Substitutions in a nanobody against a Verrucomicrobiota acylphosphatase

Target acylphosphatase: MRSRILYYGRVQGVGFRWNVAEIVKNFQLTGLVQNLPNGSVEVVLEGTDAEIKKASVAIDRKMKRYWTNREMESRNGEAHFSDFSIERRNR

Starting nanobody, numbered sequentially along the chain: QVQLVESGGGLVQAGDSLRLSCAASGRTSSLDAMGWFRQAPGKERERVASIYSRDGSTDYADSVKGRFTISRDNAKRTLYLQMNTLKPEDTAVYYCAADDDDGEMYWGQGTQVTVSS

The two are predicted to dock like this:
């Protein structure tokens, strides 16, 4: 399973990416986290539904004071990611 | 680009204090986060402490809370880690790290901290 989560609010420059990376280390998950040009943070998690759910709850709670809204989409499919990384924003 | 150079490591006894410094040079105005990571022999590198540019907020590993303090001096472009009440399990190579607003990650060369019992 792969889930894409968009976090909105005052979410950039507050350690969102570093905290997501630290949290994901505790789970059997791959994917990425990155800043988007519109000021949001994108988190992509790939793994079992149970691991994605646990990690997303931990992220939501850790960063609660910064985000005001989030959107989540999930789909099944072949593995797309081999690790978890903080991704460079396209220019 | 950004260069990071750590200093202040050494050999100390359990219970001692030590202060690490990280001098940053280059294009430092775009940095979103700075922090300290450590790696002990046979272990993965772990975050010790971090500080964030937008609000000055900090994060600490549970194992160092109340003993270590991260701070920065923006005028000197220097990051500090004050390490109090050191324990043998704090023995590691300590790395300064930073990322910029594009997600580029920068690392220093590391400084050894050894705490004898």
């Amino acid at each position: 399973m792969r889930s894409r989560i968009l976090y909105y609010g005052r979410v950039q420059g507050v350690g969102f990416r570093w905290n997501v990376a630290e949290i994901v280390k505790n789970f059997q998950l791959t994917g990425l986290v990155q800043n988007l040009p519109n000021g949001s943070v994108e988190v992509v998690l790939e793994g079992t539904d149970a691991e994605i759910k646990k990690a997303s709850v931990a992220i939501d709670r850790k960063m609660k004071r910064y985000w005001t809204n989030r959107e989540m989409e999930s789909r099944n499919g072949e593995a797309h990611f081999s690790d978890f990384s903080i991704e460079r924003r396209n220019r | 680009q950004v260069q990071l150079v750590e200093s202040g490591g050494g050999l100390v006894q359990a219970g001692d204090s030590l202060r690490l410094s990280c001098a940053a040079s280059g294009r430092t105005s775009s940095l979103d986060a700075m922090g300290w990571f450590r790696q002990a022999p046979g272990k993965e590198r772990e975050r010790v402490a971090s500080i964030y540019s937008r609000d000055g907020s900090t994060d600490y590993a549970d194992s160092v809370k109340g003993r270590f303090t991260i701070s920065r001096d923006n005028a000197k472009r220097t990051l500090y880690l004050q390490m109090n009440t050191l324990k043998p399990e704090d023995t590691a190579v300590y790395y300064c790290a930073a990322d910029d607003d594009d997600g580029e990650m920068y690392w220093g060369q590391g400084t050894q901290v050894t705490v004898s019992s």

All structures and binding outcomes described here were computed, and none was measured.

Design 1 introduced A33V in CDR1 and D99L and D102P in CDR3, and predicted affinity rose. Binder D99 had formed a salt bridge with target R17 and a hydrogen bond to target W18. Leucine instead lay against target R17, W18 and I86, which suggested that nonpolar contact could replace charge there. P102 gave up salt bridges to target R89 and R91 but kept the backbone hydrogen bond with R89. V33 contacted target W18, as alanine had. The gain could not be assigned to one substitution, and all three were carried forward in the new parent.

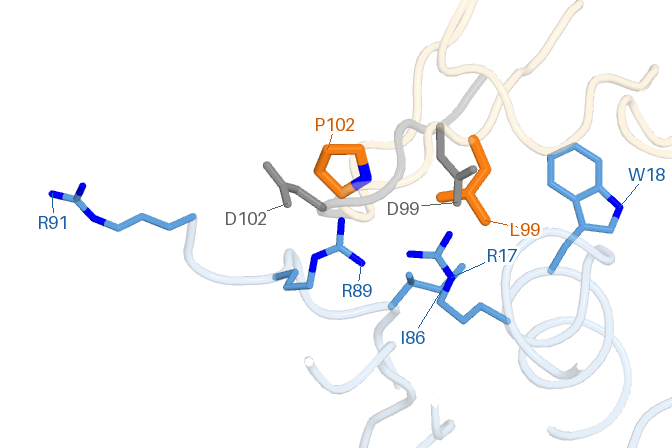
Binder D99L and D102P near target R17, W18, I86, R89 and R91, with old side chains gray, new ones orange and target residues blue. These views use one predicted model apiece and draw its polar contacts as dashes; the discussion ignores those that don't recur across predictions.

Design 2 combined S53Y and S57G in CDR2 with D101G in CDR3, and predicted affinity stayed about level. Neither serine nor tyrosine at 53 made steady contact, and G57 only grazed target R65. G101 lost the aspartate's salt bridge with target R89 but retained the backbone hydrogen bond to target R17. Binder D32 gained hydrogen bonds to the backbone of target G13 and G15, perhaps offsetting that loss. The parent was kept.

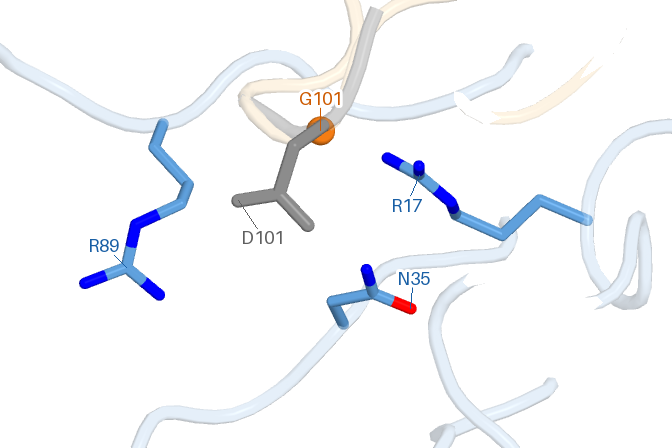
Binder D101G beside target R17, N35 and R89.

With D32L and V33F in CDR1 and R54D in CDR2, design 3 was expected to be a much weaker binder. It had no reliable pose, so explanations rested on the parent's contacts. Leucine could not reproduce the salt bridge from binder D32 to target R17, and phenylalanine may have crowded target W18. Aspartate at 54 removed a like charge near target R10, but was probably too short to inherit the arginine's hydrogen bond to the target Q12 backbone.

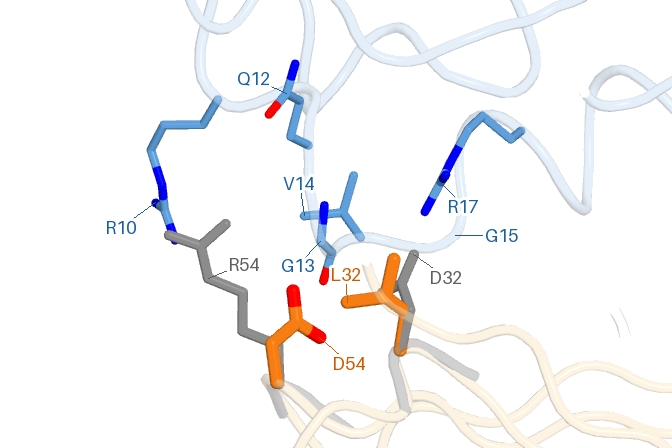
Binder D32L and R54D laid onto the parent's pose, near target R10, Q12, G13 and R17.

Design 4 carried D32Q along with the CDR3 substitutions D101Q and M105I, and predicted affinity fell sharply. No dependable complex emerged. The glutamines removed the charges that had paired with target R17 and R89, while branched isoleucine replaced a flexible methionine lying against target W18 and I86. Design 2 had tolerated a neutral residue at 101, so losing that charge seemed the less likely cause.

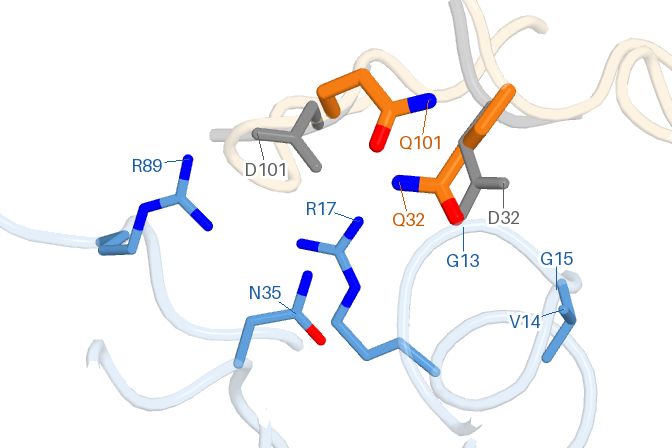
Binder D32Q and D101Q superimposed on the parent's pose, near target G13, R17, N35 and R89.

Design 5 brought together S53Y, D101G and M105E, and was expected to be a stronger binder. Y53 formed a backbone-to-backbone hydrogen bond with target G13, where serine had made no steady contact. G101 again lost the salt bridge to target R89, but its backbone now bonded to target N35 as well as R17. E105 exchanged methionine's nonpolar contacts for a hydrogen bond to target W18, whose ring NH can donate to a carboxylate. Binder D32 again bonded to the backbone of target G13 and G15. The advantage over design 2 could have come from E105, from keeping S57, or both. This became the parent.

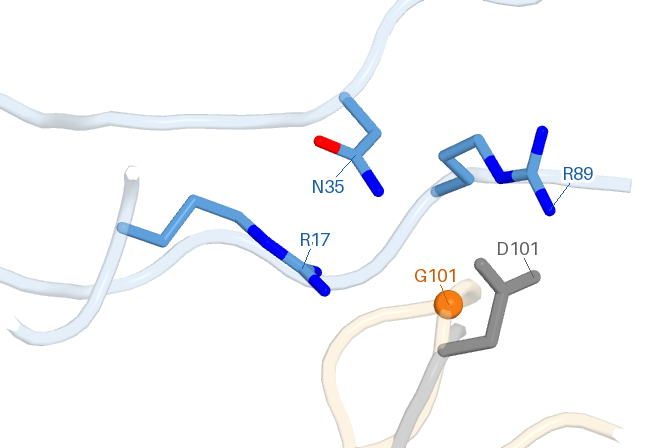
Binder D101G with target R17, N35 and R89.

Predicted affinity dropped steeply in design 6, which paired S57H with L99D. The binder could not be placed with confidence. S57 had hydrogen-bonded to target R65, and a bulkier histidine may not have fitted. Restoring aspartate at 99 removed the leucine that covered target R17, W18 and I86. The starting nanobody had docked with D99, however, so that residue was not incompatible with the site in every background.

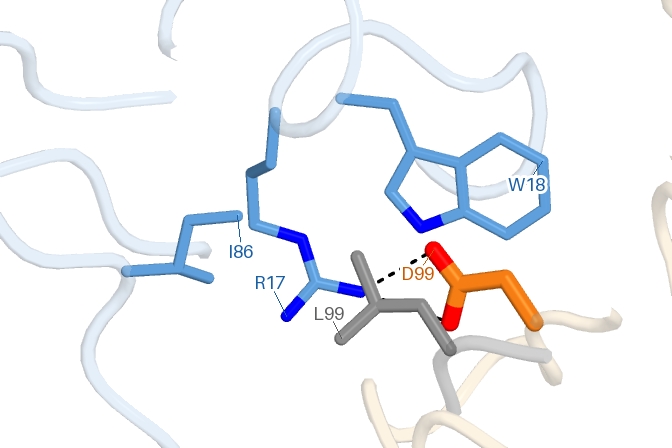
Binder L99D near target R17, W18 and I86.

Design 7, with Y53A, G101D and P102R, was expected to be a far weaker binder, and its pose was uncertain. All three parent residues had bonded through their backbones: Y53 to target G13, G101 to target R17 and N35, and P102 to target R89. The substitutions may have disturbed the loop shapes behind those bonds. Arginine at 102 also brought positive charge toward target R89, whereas aspartate at 101 had been accommodated in earlier parents.

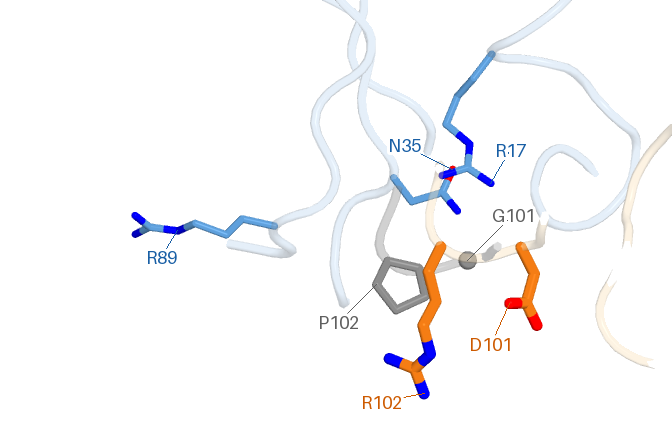
Binder G101D and P102R near target R17, N35 and R89.

R54N, L99W and P102E made up design 8, for which predicted affinity was far lower. No trustworthy pose was found. Binder R54 had stretched along target G13 and V14 and bonded to the Q12 backbone, a reach that asparagine lacks. Tryptophan may have been too large for leucine's place beside target W18 and I86. Glutamate at 102 suited the charge of target R89 in principle, but gave up proline's restraint on the loop.

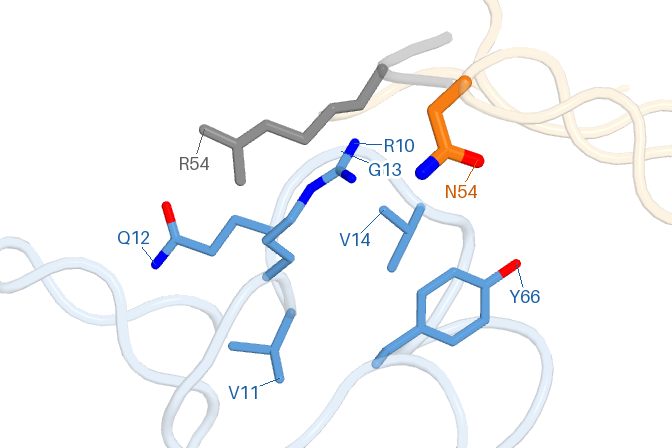
Binder R54N beside target R10, Q12, G13 and V14.

Design 9 combined D32Q and V33Y with Y52I in CDR2, and predicted affinity again fell a long way. Without a credible complex, only the parent offered clues. Binder Y52 had rested against target V14, G15 and Y66 and hydrogen-bonded to N19, and isoleucine had neither its ring nor its hydroxyl. Glutamine at 32 lacked the charge for target R17, and tyrosine at 33 put a large ring where valine had fitted against target G15 and W18.

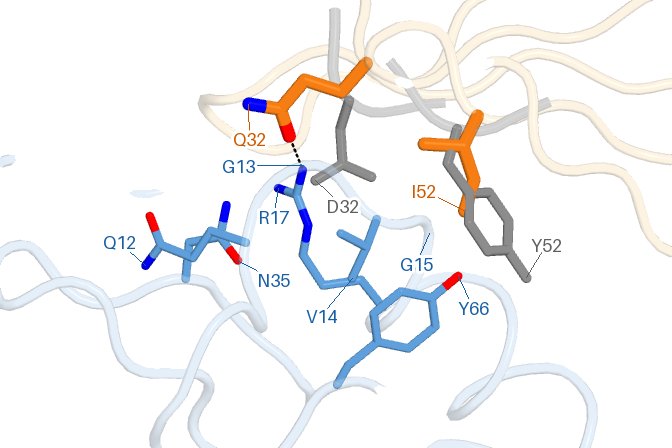
Binder D32Q and Y52I near target G13, V14, G15, R17 and Y66.

A much weaker binder was expected from design 10, which carried V33M, S57W and the CDR3 substitution G103D. Its placement was unresolved. Each substitution enlarged a small residue: binder V33 beside target G15 and W18, S57 bonded to target R65, and G103 just brushing target R17, E87 and R88. Crowding was a plausible cause, and aspartate at 103 might also have been repelled by target E87.

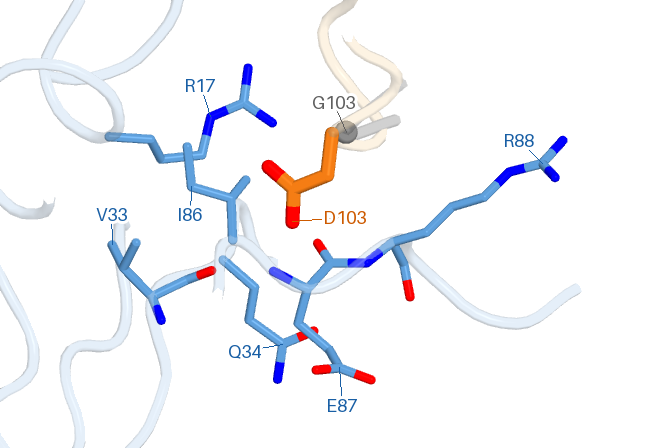
Binder G103D laid onto the parent's pose, near target R17, I86, E87 and R88.

Design 11 introduced S50W in CDR2 and G101T in CDR3, and predicted affinity rose. Binder S50 had scarcely reached target W18, whereas tryptophan lay against both W18 and N19, apparently filling space that serine had left open. T101 preserved the backbone hydrogen bonds to target R17 and N35, and binder S57 gained a hydrogen bond to target Y66. The new ring contact was the most visible change, though neither substitution was tested alone. Both passed into the new parent.

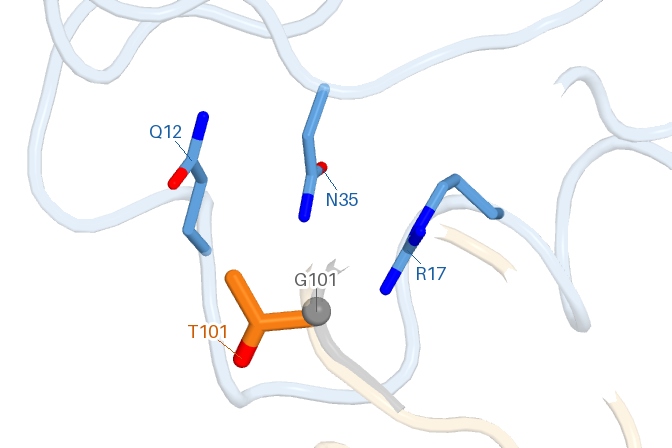
Binder G101T near target Q12, R17 and N35.

In design 12, W50F, Y53F and the CDR3 substitution D100R lowered predicted affinity greatly. The nanobody adopted a different pose. F50 still contacted target W18 but no longer N19, and F53 lacked the backbone bond to target G13. Binder D100 had made a backbone hydrogen bond to target R17, while R100 merely skimmed target R89. Repulsion from these arginines may have contributed, but the lost contacts could have been either causes or consequences of the shift.

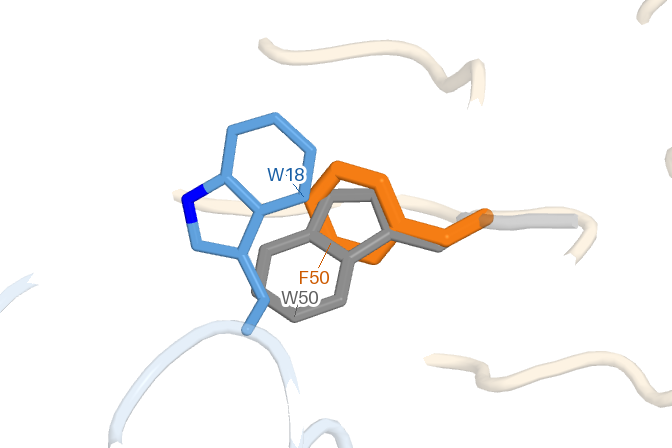
Binder W50F beside target W18, with the parent laid onto the new pose.

Design 13 contained D32N, S57D and L99H, and was expected to be a far weaker binder. No pose could be relied on. Asparagine kept the size of binder D32 but not the charge that paired with target R17. Aspartate at 57 replaced the hydroxyl-bearing serine bonded to target Y66, and histidine put a polar ring in leucine's place against target R17, W18 and I86. Any of these could have been responsible.

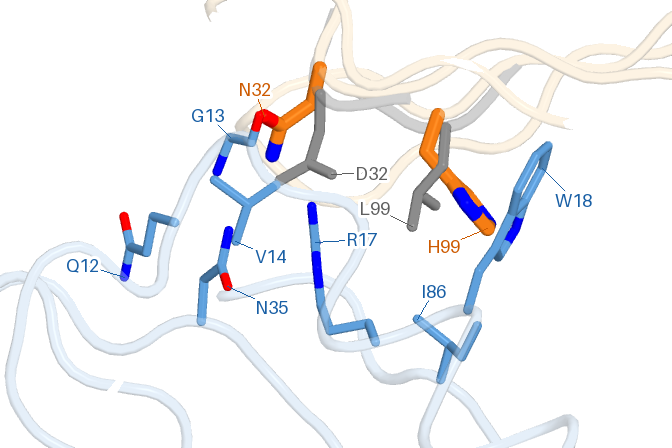
Binder D32N and L99H superimposed on the parent's pose, near target G13, R17, W18 and I86.

Predicted affinity fell markedly for design 14, which combined D32E, R54W and the CDR3 substitution E104D. E32 kept the aspartate's bonds to target G13, G15 and R17, and D104 kept the salt bridge to target R88. W54 lay against target R10, V14 and Y66 but lost the hydrogen bonds that position 54 had made to the backbone of target Q12 and G13. Binder Y53 also lost its bond to G13, and a new salt bridge from framework R47 to target E22 evidently did not compensate. The contacts pointed toward R54W, although it was not isolated.

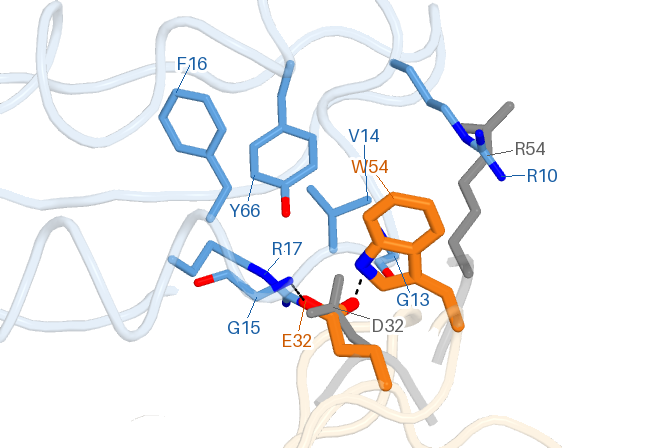
Binder D32E and R54W near target R10, G13, V14, G15, R17 and Y66.

Design 15 carried D32S, Y52F and A98P in CDR3, and the expected result was a much weaker binder. It yielded no convincing complex. Serine at 32 could not form the salt bridge with target R17, and phenylalanine at 52 lacked the hydroxyl available for bonding to target N19. Binder A98 had hardly contacted target W18, so any harm from proline more likely came through the shape of CDR3.

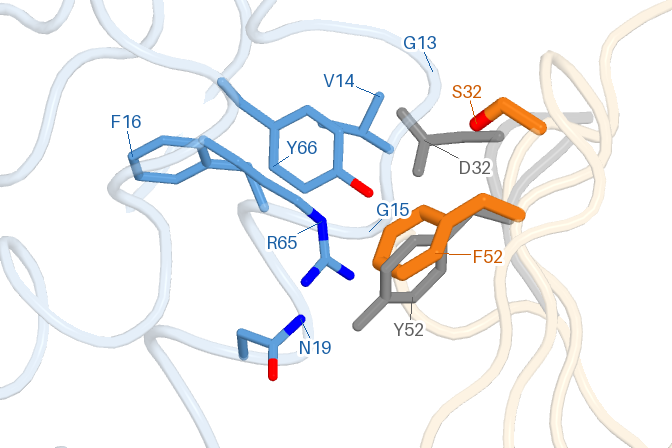
Binder D32S and Y52F laid onto the parent's pose, near target G13, V14, G15, N19 and Y66.

With W50F, L99Y and G103T, design 16 showed a large fall in predicted affinity and no well-defined pose. Phenylalanine offered less surface than binder W50 had presented to target W18 and N19. Tyrosine at 99 may have overfilled the space by target R17, W18 and I86, and threonine at 103 added a branched side chain where glycine had passed close to target I86, E87 and R88.

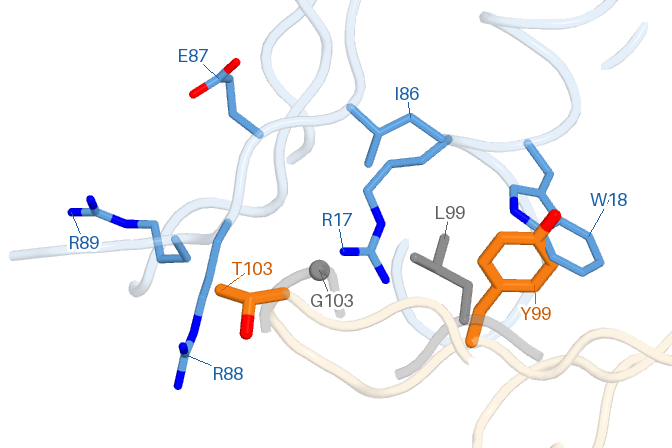
Binder L99Y and G103T superimposed on the parent's pose, near target R17, W18, I86, E87 and R88.

Design 11 was the best overall, with a confidently modelled interface and predicted affinity far above that of the start. It differed from the starting nanobody by A33V, S50W, S53Y, D99L, D101T, D102P and M105E.

Final nanobody: QVQLVESGGGLVQAGDSLRLSCAASGRTSSLDVMGWFRQAPGKERERVAWIYYRDGSTDYADSVKGRFTISRDNAKRTLYLQMNTLKPEDTAVYYCAALDTPGEEYWGQGTQVTVSS

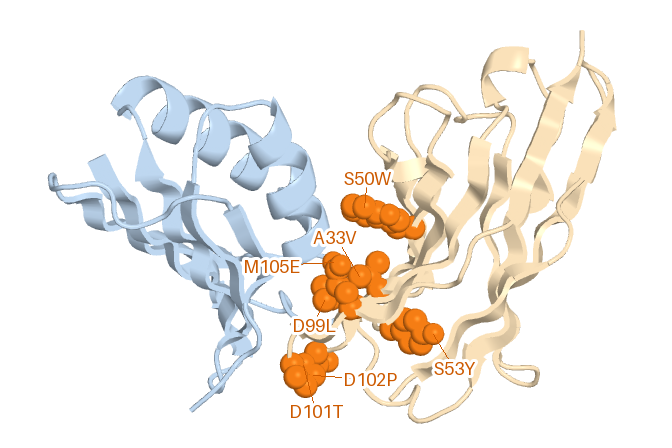
The whole final complex, with the target pale blue, the binder pale orange and side chains that differ from the start shown as orange spheres.

The predictions favored a binder that surrounded target W18 with well-fitted side chains: valine at 33, framework F37, tryptophan at 50 and leucine at 99, with glutamate at 105 supplying a hydrogen bond. Along the target loop from Q12 to G15, they favored polar contacts to the backbone, made by binder D32, R54 and the main chain of Y53. D32 also paired with target R17, and Y52 both covered target V14, G15 and Y66 and bonded to N19. Binder D55 and S57 bonded to target Y66, while D59 and E104 paired with target K62 and R88. Binder positions 100 to 102 met target R17, N35 and R89 through their backbones, and the favored threonine at 101 and proline at 102 needed no charge.

The predictions disfavored designs that neutralized binder D32, replaced R54 or Y52, enlarged V33, S57 or G103, put rings at 99, reduced W50 to phenylalanine, or placed arginine at 100 or 102 near the target's own arginines. Every substitution was tested in combination, so these preferences applied more securely to whole designs than to single residues.